Design review of a minibinder against an Aspergillus serine hydrolase domain-containing protein

The site on this Aspergillus serine hydrolase domain-containing protein posed a problem of mixed chemistry. A strand offered backbone hydrogen bonds, nonpolar side chains lay along it and on nearby helices, and charged groups were scattered around them. A 94-residue minibinder had to cover the greasy surface without stranding polar groups away from water. All structures and binding outcomes described here came from computational prediction, not measurement.

Target sequence: MPRYQPPGTIIEGSSENLLTTCGYKAALRYELGERHTFDFVEGTVPWEASAESIVETGEATYAYCDPHQPQSCLQAVQDLERYLRGKGPYDGVMAFSLGTSIALTILIDHARKRGMQEPPFKVAVLFSNPGKPYDMEFLRLGRIEPCDPQPIISIPTAHVWGSADPLNEKASLAPGYCKENKSVFVHKGGHQIPTAAGEVVVMGNVIHRAMGQA

Starting binder: MLKLKELKIKVKVGDFEANFSIDIPEDFSSENYEFEVKFPKGSDVPVVEMRDKDGELVPSSAVSHKSKGYPSDLSDEEKEELKEKIEEKIEEAS

The predicted pose of the binder on its target:
Amino acid sequence: MPRYQPPGTIIEGSSENLLTTCGYKAALRYELGERHTFDFVEGTVPWEASAESIVETGEATYAYCDPHQPQSCLQAVQDLERYLRGKGPYDGVMAFSLGTSIALTILIDHARKRGMQEPPFKVAVLFSNPGKPYDMEFLRLGRIEPCDPQPIISIPTAHVWGSADPLNEKASLAPGYCKENKSVFVHKGGHQIPTAAGEVVVMGNVIHRAMGQA
Amino acid sequence: MLKLKELKIKVKVGDFEANFSIDIPEDFSSENYEFEVKFPKGSDVPVVEMRDKDGELVPSSAVSHKSKGYPSDLSDEEKEELKEKIEEKIEEAS
Repeated sequence: MPRYQPPGTIIEGSSENLLTTCGYKAALRYELGERHTFDFVEGTVPWEASAESIVETGEATYAYCDPHQPQSCLQAVQDLERYLRGKGPYDGVMAFSLGTSIALTILIDHARKRGMQEPPFKVAVLFSNPGKPYDMEFLRLGRIEPCDPQPIISIPTAHVWGSADPLNEKASLAPGYCKENKSVFVHKGGHQIPTAAGEVVVMGNVIHRAMGQA
Repeated sequence: MLKLKELKIKVKVGDFEANFSIDIPEDFSSENYEFEVKFPKGSDVPVVEMRDKDGELVPSSAVSHKSKGYPSDLSDEEKEELKEKIEEKIEEAS
């Protein structure tokens, strides 16, 4: 089944090119400042989320990726890899929900190839991880084999999730895939990117600390 | 408008040294706030849960983790020692 990929918003700037799978960026962009270019990839963010409830519901839909079907997961990872080759390079990735799992999958696969190449990103900002990333060798063979946490990702990372998120115990696994340059902010909301002014400030601090290490 | 300050914390636990940056209210004191350092389930990075006098969560629970040699698999004893030492450093900032 072909995946639905709604149109996205492309943001460009002077100092950093950021690939984002998030649907809501206005408050976050303001807090991060005007020095960043954002290229929004709509393929992993549901069109329902981008229509009217992107941030407030916090829910990820799997309109074009079924996380339990190997071919759907493989296609999502391959689509993102192809996008990076065609539109890149990017300085960082910002990912939400399933997009976070896909970003982690790519970063882990790259790290396992022993860094013969530059990392695909210099920094990752990871929102609301809903599950374990995939082992790409098994995924290419048509099998879902999730990766257990091992600190293999060496780029700086920022991790943001809500304590009221039903998936918070899965979100809290994400730092375990990353080495020591990692930051965490747990907000009081659910499966969403926070919009309250105080939370946006703290989130911005955590993100800027990660970017400063890149 | 929330006013925060960055508290930089350096603690030693067994064979490794851990470095954190946390955001706390500029008016932090042990009289005005209650806090607890927690390890979220499945996480190897601690966070600070802080509440004002009304019991409301303060968006000051961010913990930045920047440590060379930080173990990926902290024992329960190491987690408890790290929690206690971070809490001591936060109390000292009062």

In the starting model, the binder's fifth strand paired with the target's strand through backbone hydrogen bonds from Val63 to Val184 and from His65 to Lys182. The binder's Glu6, Ser21 and Asp23 gathered around target Arg209 on a helix, while the loop from Pro40 to Val45 reached target Trp161, Glu169, Ser172, Lys182 and Val184. Residues numbered above 94 always belong to the target, and all others to the binder. Each variant was made from the incumbent, the best design so far, and compared with it.

On a first pass, S43H with S64W seemed to hurt predicted binding badly. Loop residue Ser43 had only grazed target Ser172 and Pro175, and strand residue Ser64 had hydrogen-bonded to Ser183. The variant could not be placed on the target with confidence. Either ring may have been hard to accommodate, but their effects could not be separated, and the starting design stayed.

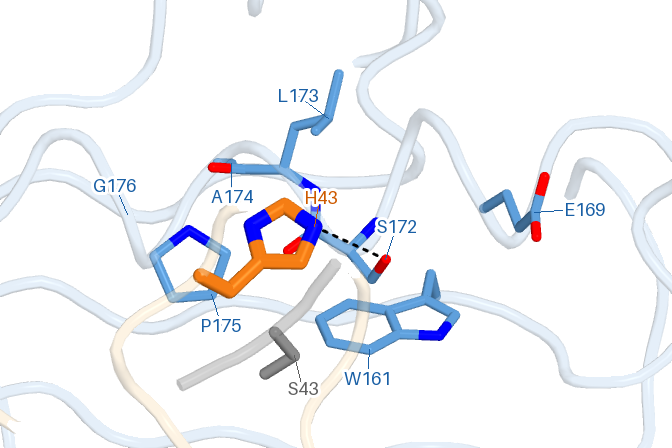
S43H near target Ser172 and Pro175, with the old side chain in gray, the new one in orange and target residues in blue. The close-ups each come from a single predicted structure, whose polar contacts are dashed; only those that persist from model to model count as bonds in the text.

With A62I and S72I in place, the binder was predicted to bind far worse. Ala62, on the pairing strand, had rested against target Phe185. Ile62 lost that contact and made a backbone hydrogen bond with Val184, originally Val63's partner, while Ser21 left Arg209. Ile72 touched Pro151 just as the serine had. The branched side chain at 62 may therefore have pushed the strand out of position, and the pair was dropped.

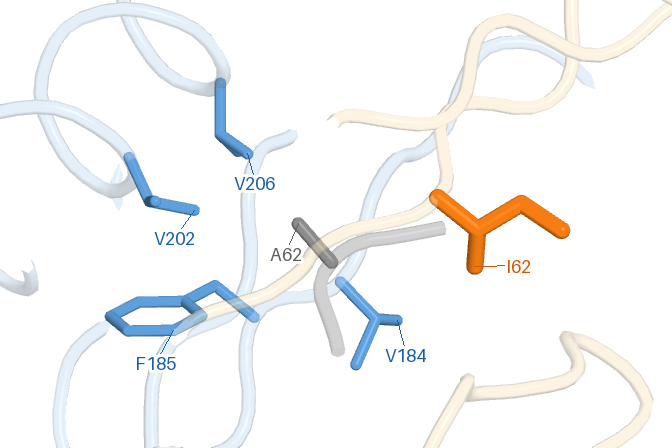
A62I beside target Val184, Phe185, Val202 and Val206.

The computed effect of D23R with P40R was strongly unfavorable. Asp23, on the second strand, had formed a salt bridge with target Arg209 and a hydrogen bond with Asn205, and Pro40 had lain against Trp161. No reliable bound arrangement emerged. Arginine at 23 would bring like charges together, and at 40 it would replace a compact ring with a long charged chain, so either could have been responsible. Neither was kept.

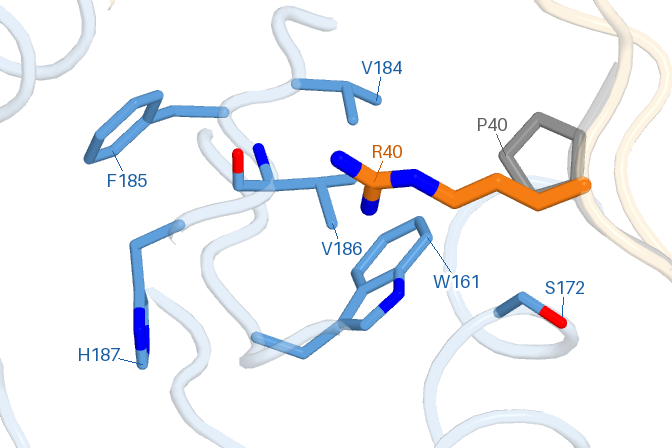
P40R near target Trp161, Val184 and Val186, with the variant laid onto the earlier design's pose.

Applied to the incumbent, G42T and D44Y heavily disfavored binding in the model. Gly42 had brushed target Ser172 and Leu173, and Asp44 had paired with the charge of Lys182. The variant's position on the target was uncertain. Tyrosine cannot form that salt bridge, and threonine permits fewer backbone shapes than glycine, so the loop plausibly suffered on either count. Both were discarded.

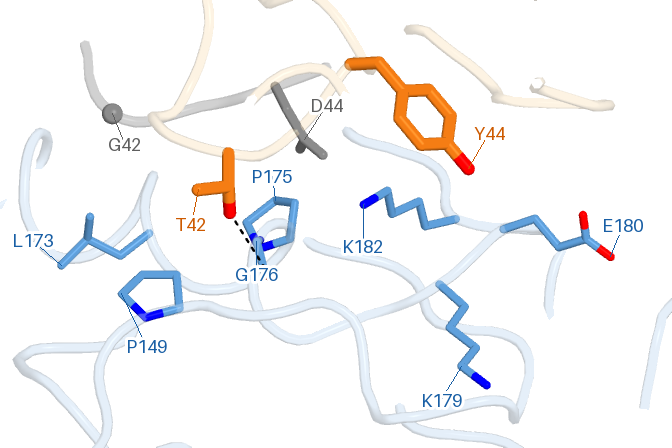
D44Y and G42T near target Leu173, Pro175 and Lys182.

A binder carrying E6D and D44N was expected to bind less strongly. On the first strand, the shorter Asp6 kept the salt bridge with target Arg209 but lost the packing that Glu6 had provided. Asn44 still reached Lys182, through a hydrogen bond in place of a salt bridge. Both contacts thus survived in reduced form, which may explain the decline, and the incumbent stood.

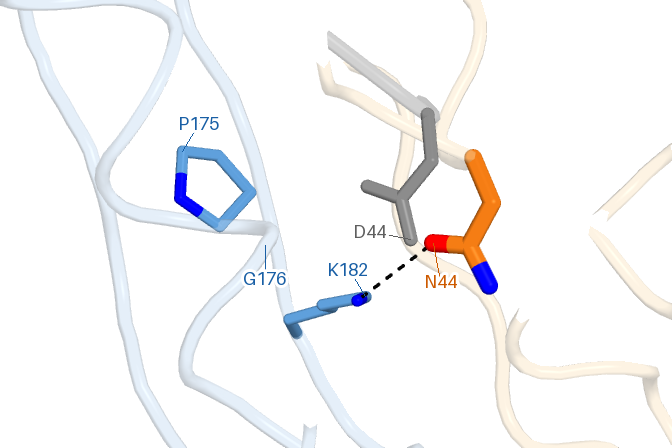
D44N beside target Pro175, Gly176 and Lys182.

Given S64V and K66S, predicted binding stayed about level. Val64 gave up serine's hydrogen bond to target Ser183, and its backbone bonded to Lys182. Ser66 lost the lysine's contact with Gln213 and only skimmed Asn181. Either the old contacts contributed little or the new backbone bond compensated. The variant was not adopted.

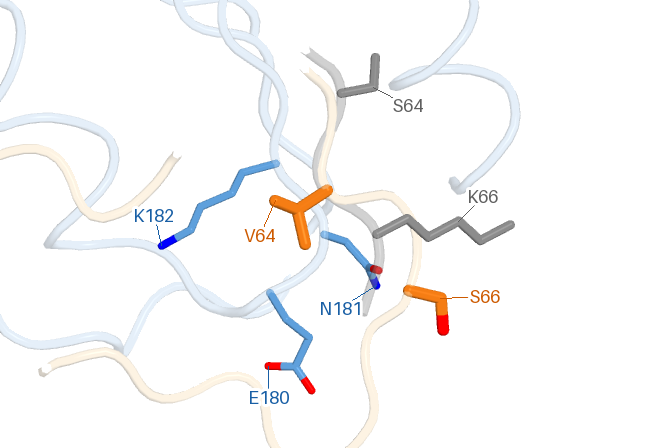
S64V and K66S near target Glu180, Asn181 and Lys182, with the old binder laid onto the new pose.

E6Q with K68D appeared to weaken modelled binding. Neutral Gln6 lost the salt bridge and scarcely reached target Arg209, and Ser21 also left that arginine, although Ser64 gained a hydrogen bond to it. Lys68, on the fifth strand, had lightly touched Glu180, whereas Asp68 had no lasting contact. An acid near that glutamate might be repelled, but the loss could not be assigned to either mutation, and both were set aside.

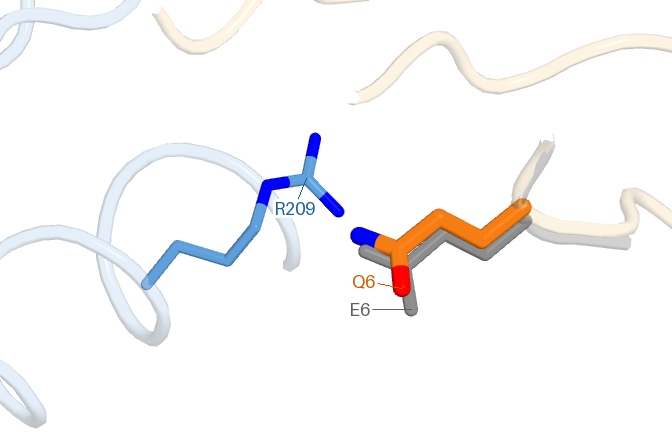
E6Q beside target Arg209.

With H65M and Y70N, the model suggested that the binder bound better. Met65 kept the backbone hydrogen bond and packing with target Lys182, giving up histidine's contact with Glu180. A flexible, nonpolar methionine may suit the hydrocarbon stem of that lysine. In the following loop, Asn70 settled against Pro151, where Tyr70 had made no consistent target contact. Ser72 lost Pro151 and Leu57 lost Lys188. The mutations shared the credit, and this variant became the incumbent.

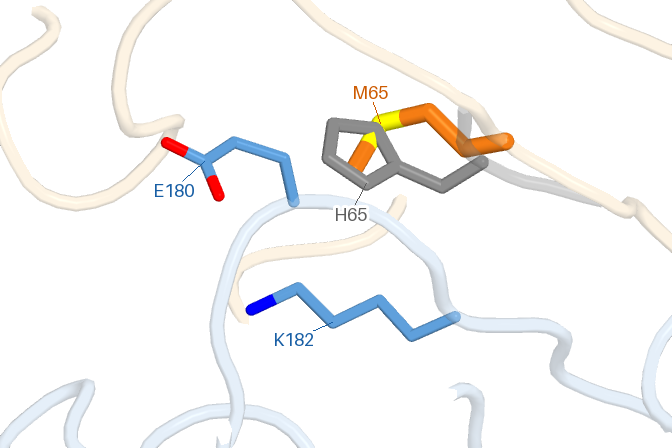
H65M beside target Glu180 and Lys182.

The predicted effect of E6Q with K66Q was roughly neutral. Gln6 again surrendered the salt bridge to target Arg209. Gln66 packed against Gln213, which Lys66 had only grazed in this incumbent, and Ser61 gained contact with Val186. Those gains may have offset the loss, or the charge at 6 may have mattered little, which would point to K68D in the earlier pairing. The incumbent was retained.

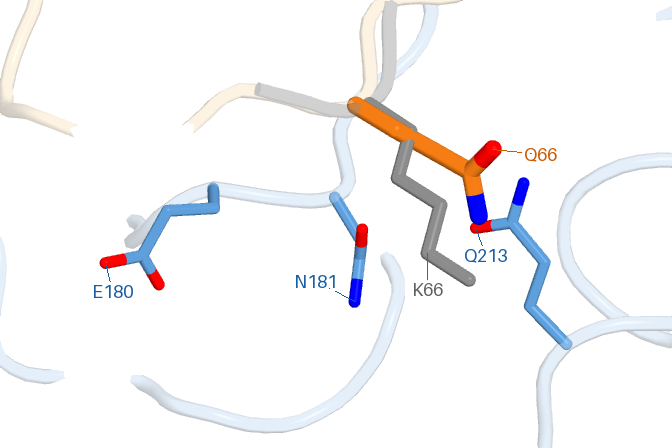
K66Q near target Glu180, Asn181 and Gln213.

Introduced into the incumbent, E6K and M65Y sharply disfavored computed binding. Lys6 made no sustained target contact, as might be expected of a positive charge near Arg209. Tyr65 lost both the backbone bond and the packing with Lys182, and merely brushed Glu180 and Arg209. Ser21 came away from Arg209 and Asp23 from Asn205. The disturbance reached both strand and helix, with no way to apportion it, and the variant was rejected.

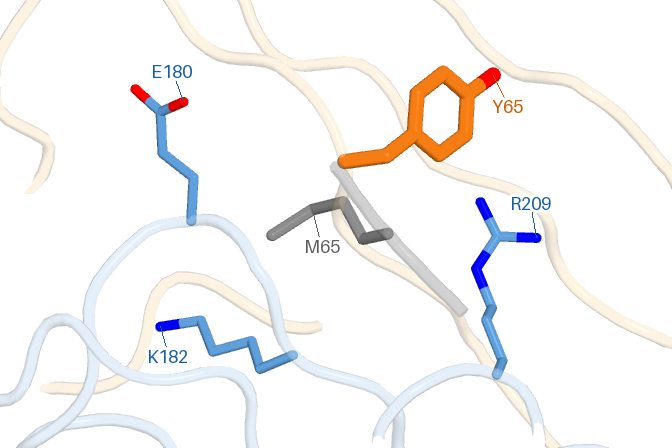
M65Y near target Glu180, Lys182 and Arg209.

Edited by V45I and S61G, the binder was predicted to bind more strongly. Ile45 kept valine's contacts with target Lys182 and Val184 and also reached Pro175, so its extra carbon plausibly filled nonpolar space. Ser61 had no stable target contact in this incumbent, and neither did Gly61. Elsewhere, Met1 gained Val201, Val47 gained Val186 and Leu57 recovered Lys188, while Ser43 left Ser172 and Pro59 left Phe185. Isoleucine offered the more direct explanation, though glycine may have helped the strand settle. Both were carried forward.

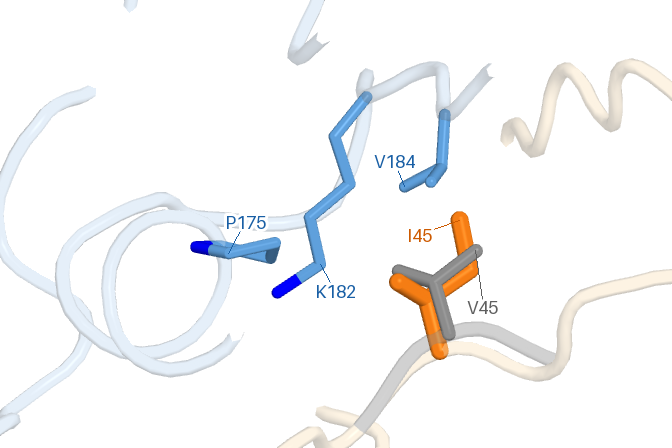
V45I among target Pro175, Lys182 and Val184.

S60P with A62E seemed to damage predicted binding severely. Ser60, just before the pairing strand, had lightly touched target Phe185 and Val202, and Ala62 had packed against Phe185. The model found no dependable placement. Proline restricts the backbone, and glutamate would bring bulk and charge to a nonpolar patch. Together with the isoleucine result, this suggested limited room at 62, although neither mutation there was tested alone. The pair was dropped.

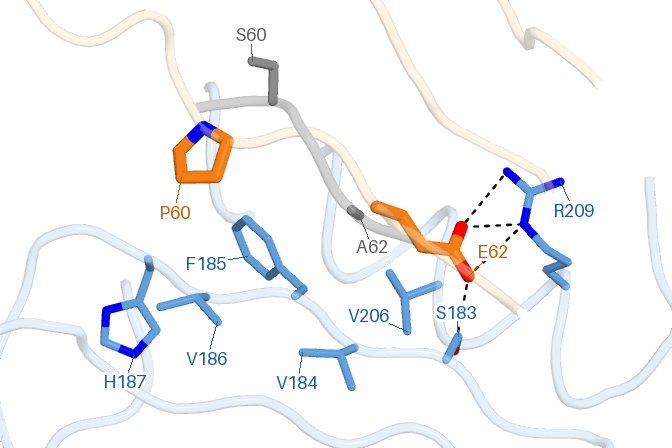
A62E and S60P near target Phe185, Val206 and Arg209.

With K41A and P71K in place, the binder was expected to bind about the same. Ala41 lost the lysine's packing on target Glu169 and the backbone bond to Ser172, only skimming Ser172 and Leu173. Lys71 lost proline's faint contact with Lys182. Glu6 regained its salt bridge to Arg209, while Ser64 left that arginine and Asn70 left Pro151. The contacts did not explain why so many losses cost so little. The incumbent stayed.

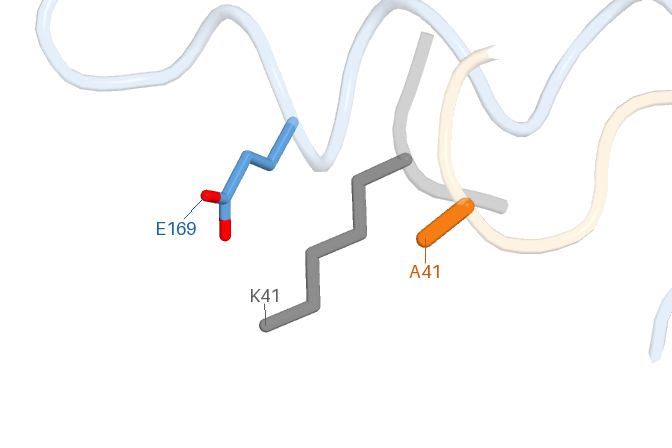
K41A beside target Glu169.

The modelled effect of V63F with M65E was very unfavorable. Phe63 spread over target Asn181, Lys182, Ser183, Arg209 and Gln213, but its backbone bond with Val184 passed to Ala62. Glu65 bonded to the backbone of Asn181 instead of Lys182. Pro59 gained Phe185 and Val202, while Met1 lost Ala197 and Val201 and Ser21 lost Arg209. The strand appeared to have slipped, and the ring's broad contact evidently did not compensate. Neither mutation was kept.

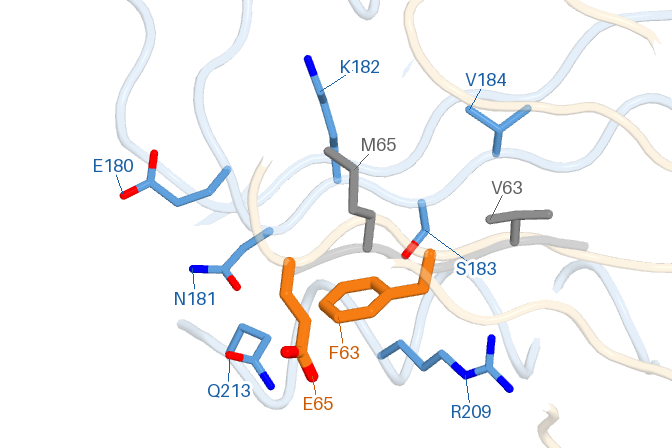
V63F and M65E along target Glu180 to Val184, near Arg209 and Gln213.

Predicted binding, given E6V and S64Y, held roughly steady. Val6 grazed target Arg209, as Glu6 did in this incumbent. Tyr64 exchanged hydrogen bonds to Ser183 and Arg209 for one to Asn181, while still packing on Arg209. Ser43 regained Ser172 and Ser21 left Arg209. Position 64 could apparently hold an aromatic ring, so bulk there was not clearly to blame in the tryptophan variant. The incumbent was unchanged.

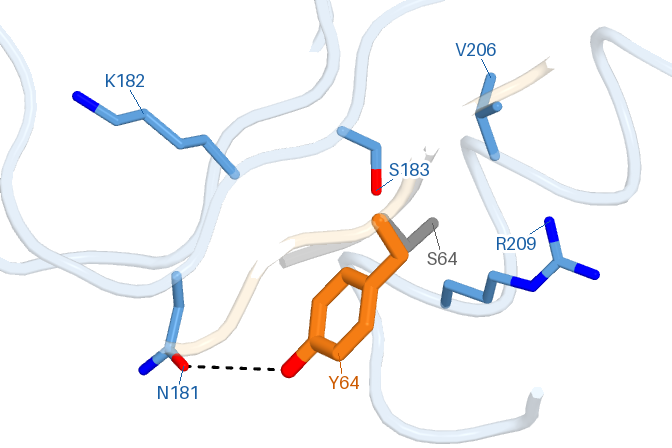
S64Y near target Asn181, Ser183 and Arg209.

The best design overall carried V45I, S61G, H65M and Y70N. It was predicted to bind far better than the start, with a confidently modelled interface.

Final binder: MLKLKELKIKVKVGDFEANFSIDIPEDFSSENYEFEVKFPKGSDIPVVEMRDKDGELVPSGAVSMKSKGNPSDLSDEEKEELKEKIEEKIEEAS

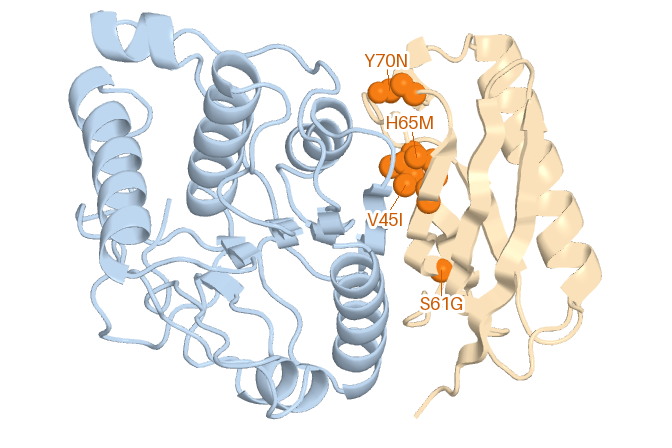
The whole final complex, with the target in pale blue, the binder in pale orange and side chains that differ from the start as orange spheres.

The predictions favored a binder strand paired with the target's, with Val63 bonded to Val184, Met65 to Lys182 and Ser67 to Glu180. They favored a small side chain at 62 against Phe185, methionine at 65, and nonpolar packing from Ile45 and Val47 across Pro175, Val184 and Val186. Pro40 on Trp161, Asn70 on Pro151 and Met1 on Val201 completed the rim. Acids at 23 and 44, facing Arg209 and Lys182, appeared worth preserving, while positions 6, 41, 64 and 66 accepted some substitutions. Since every mutation came paired, the cautions remained inferences: avoid positive charge facing Arg209, larger residues at 62 and 63, tyrosine or glutamate at 65, and bulky replacements at 40, 42, 43 and 44.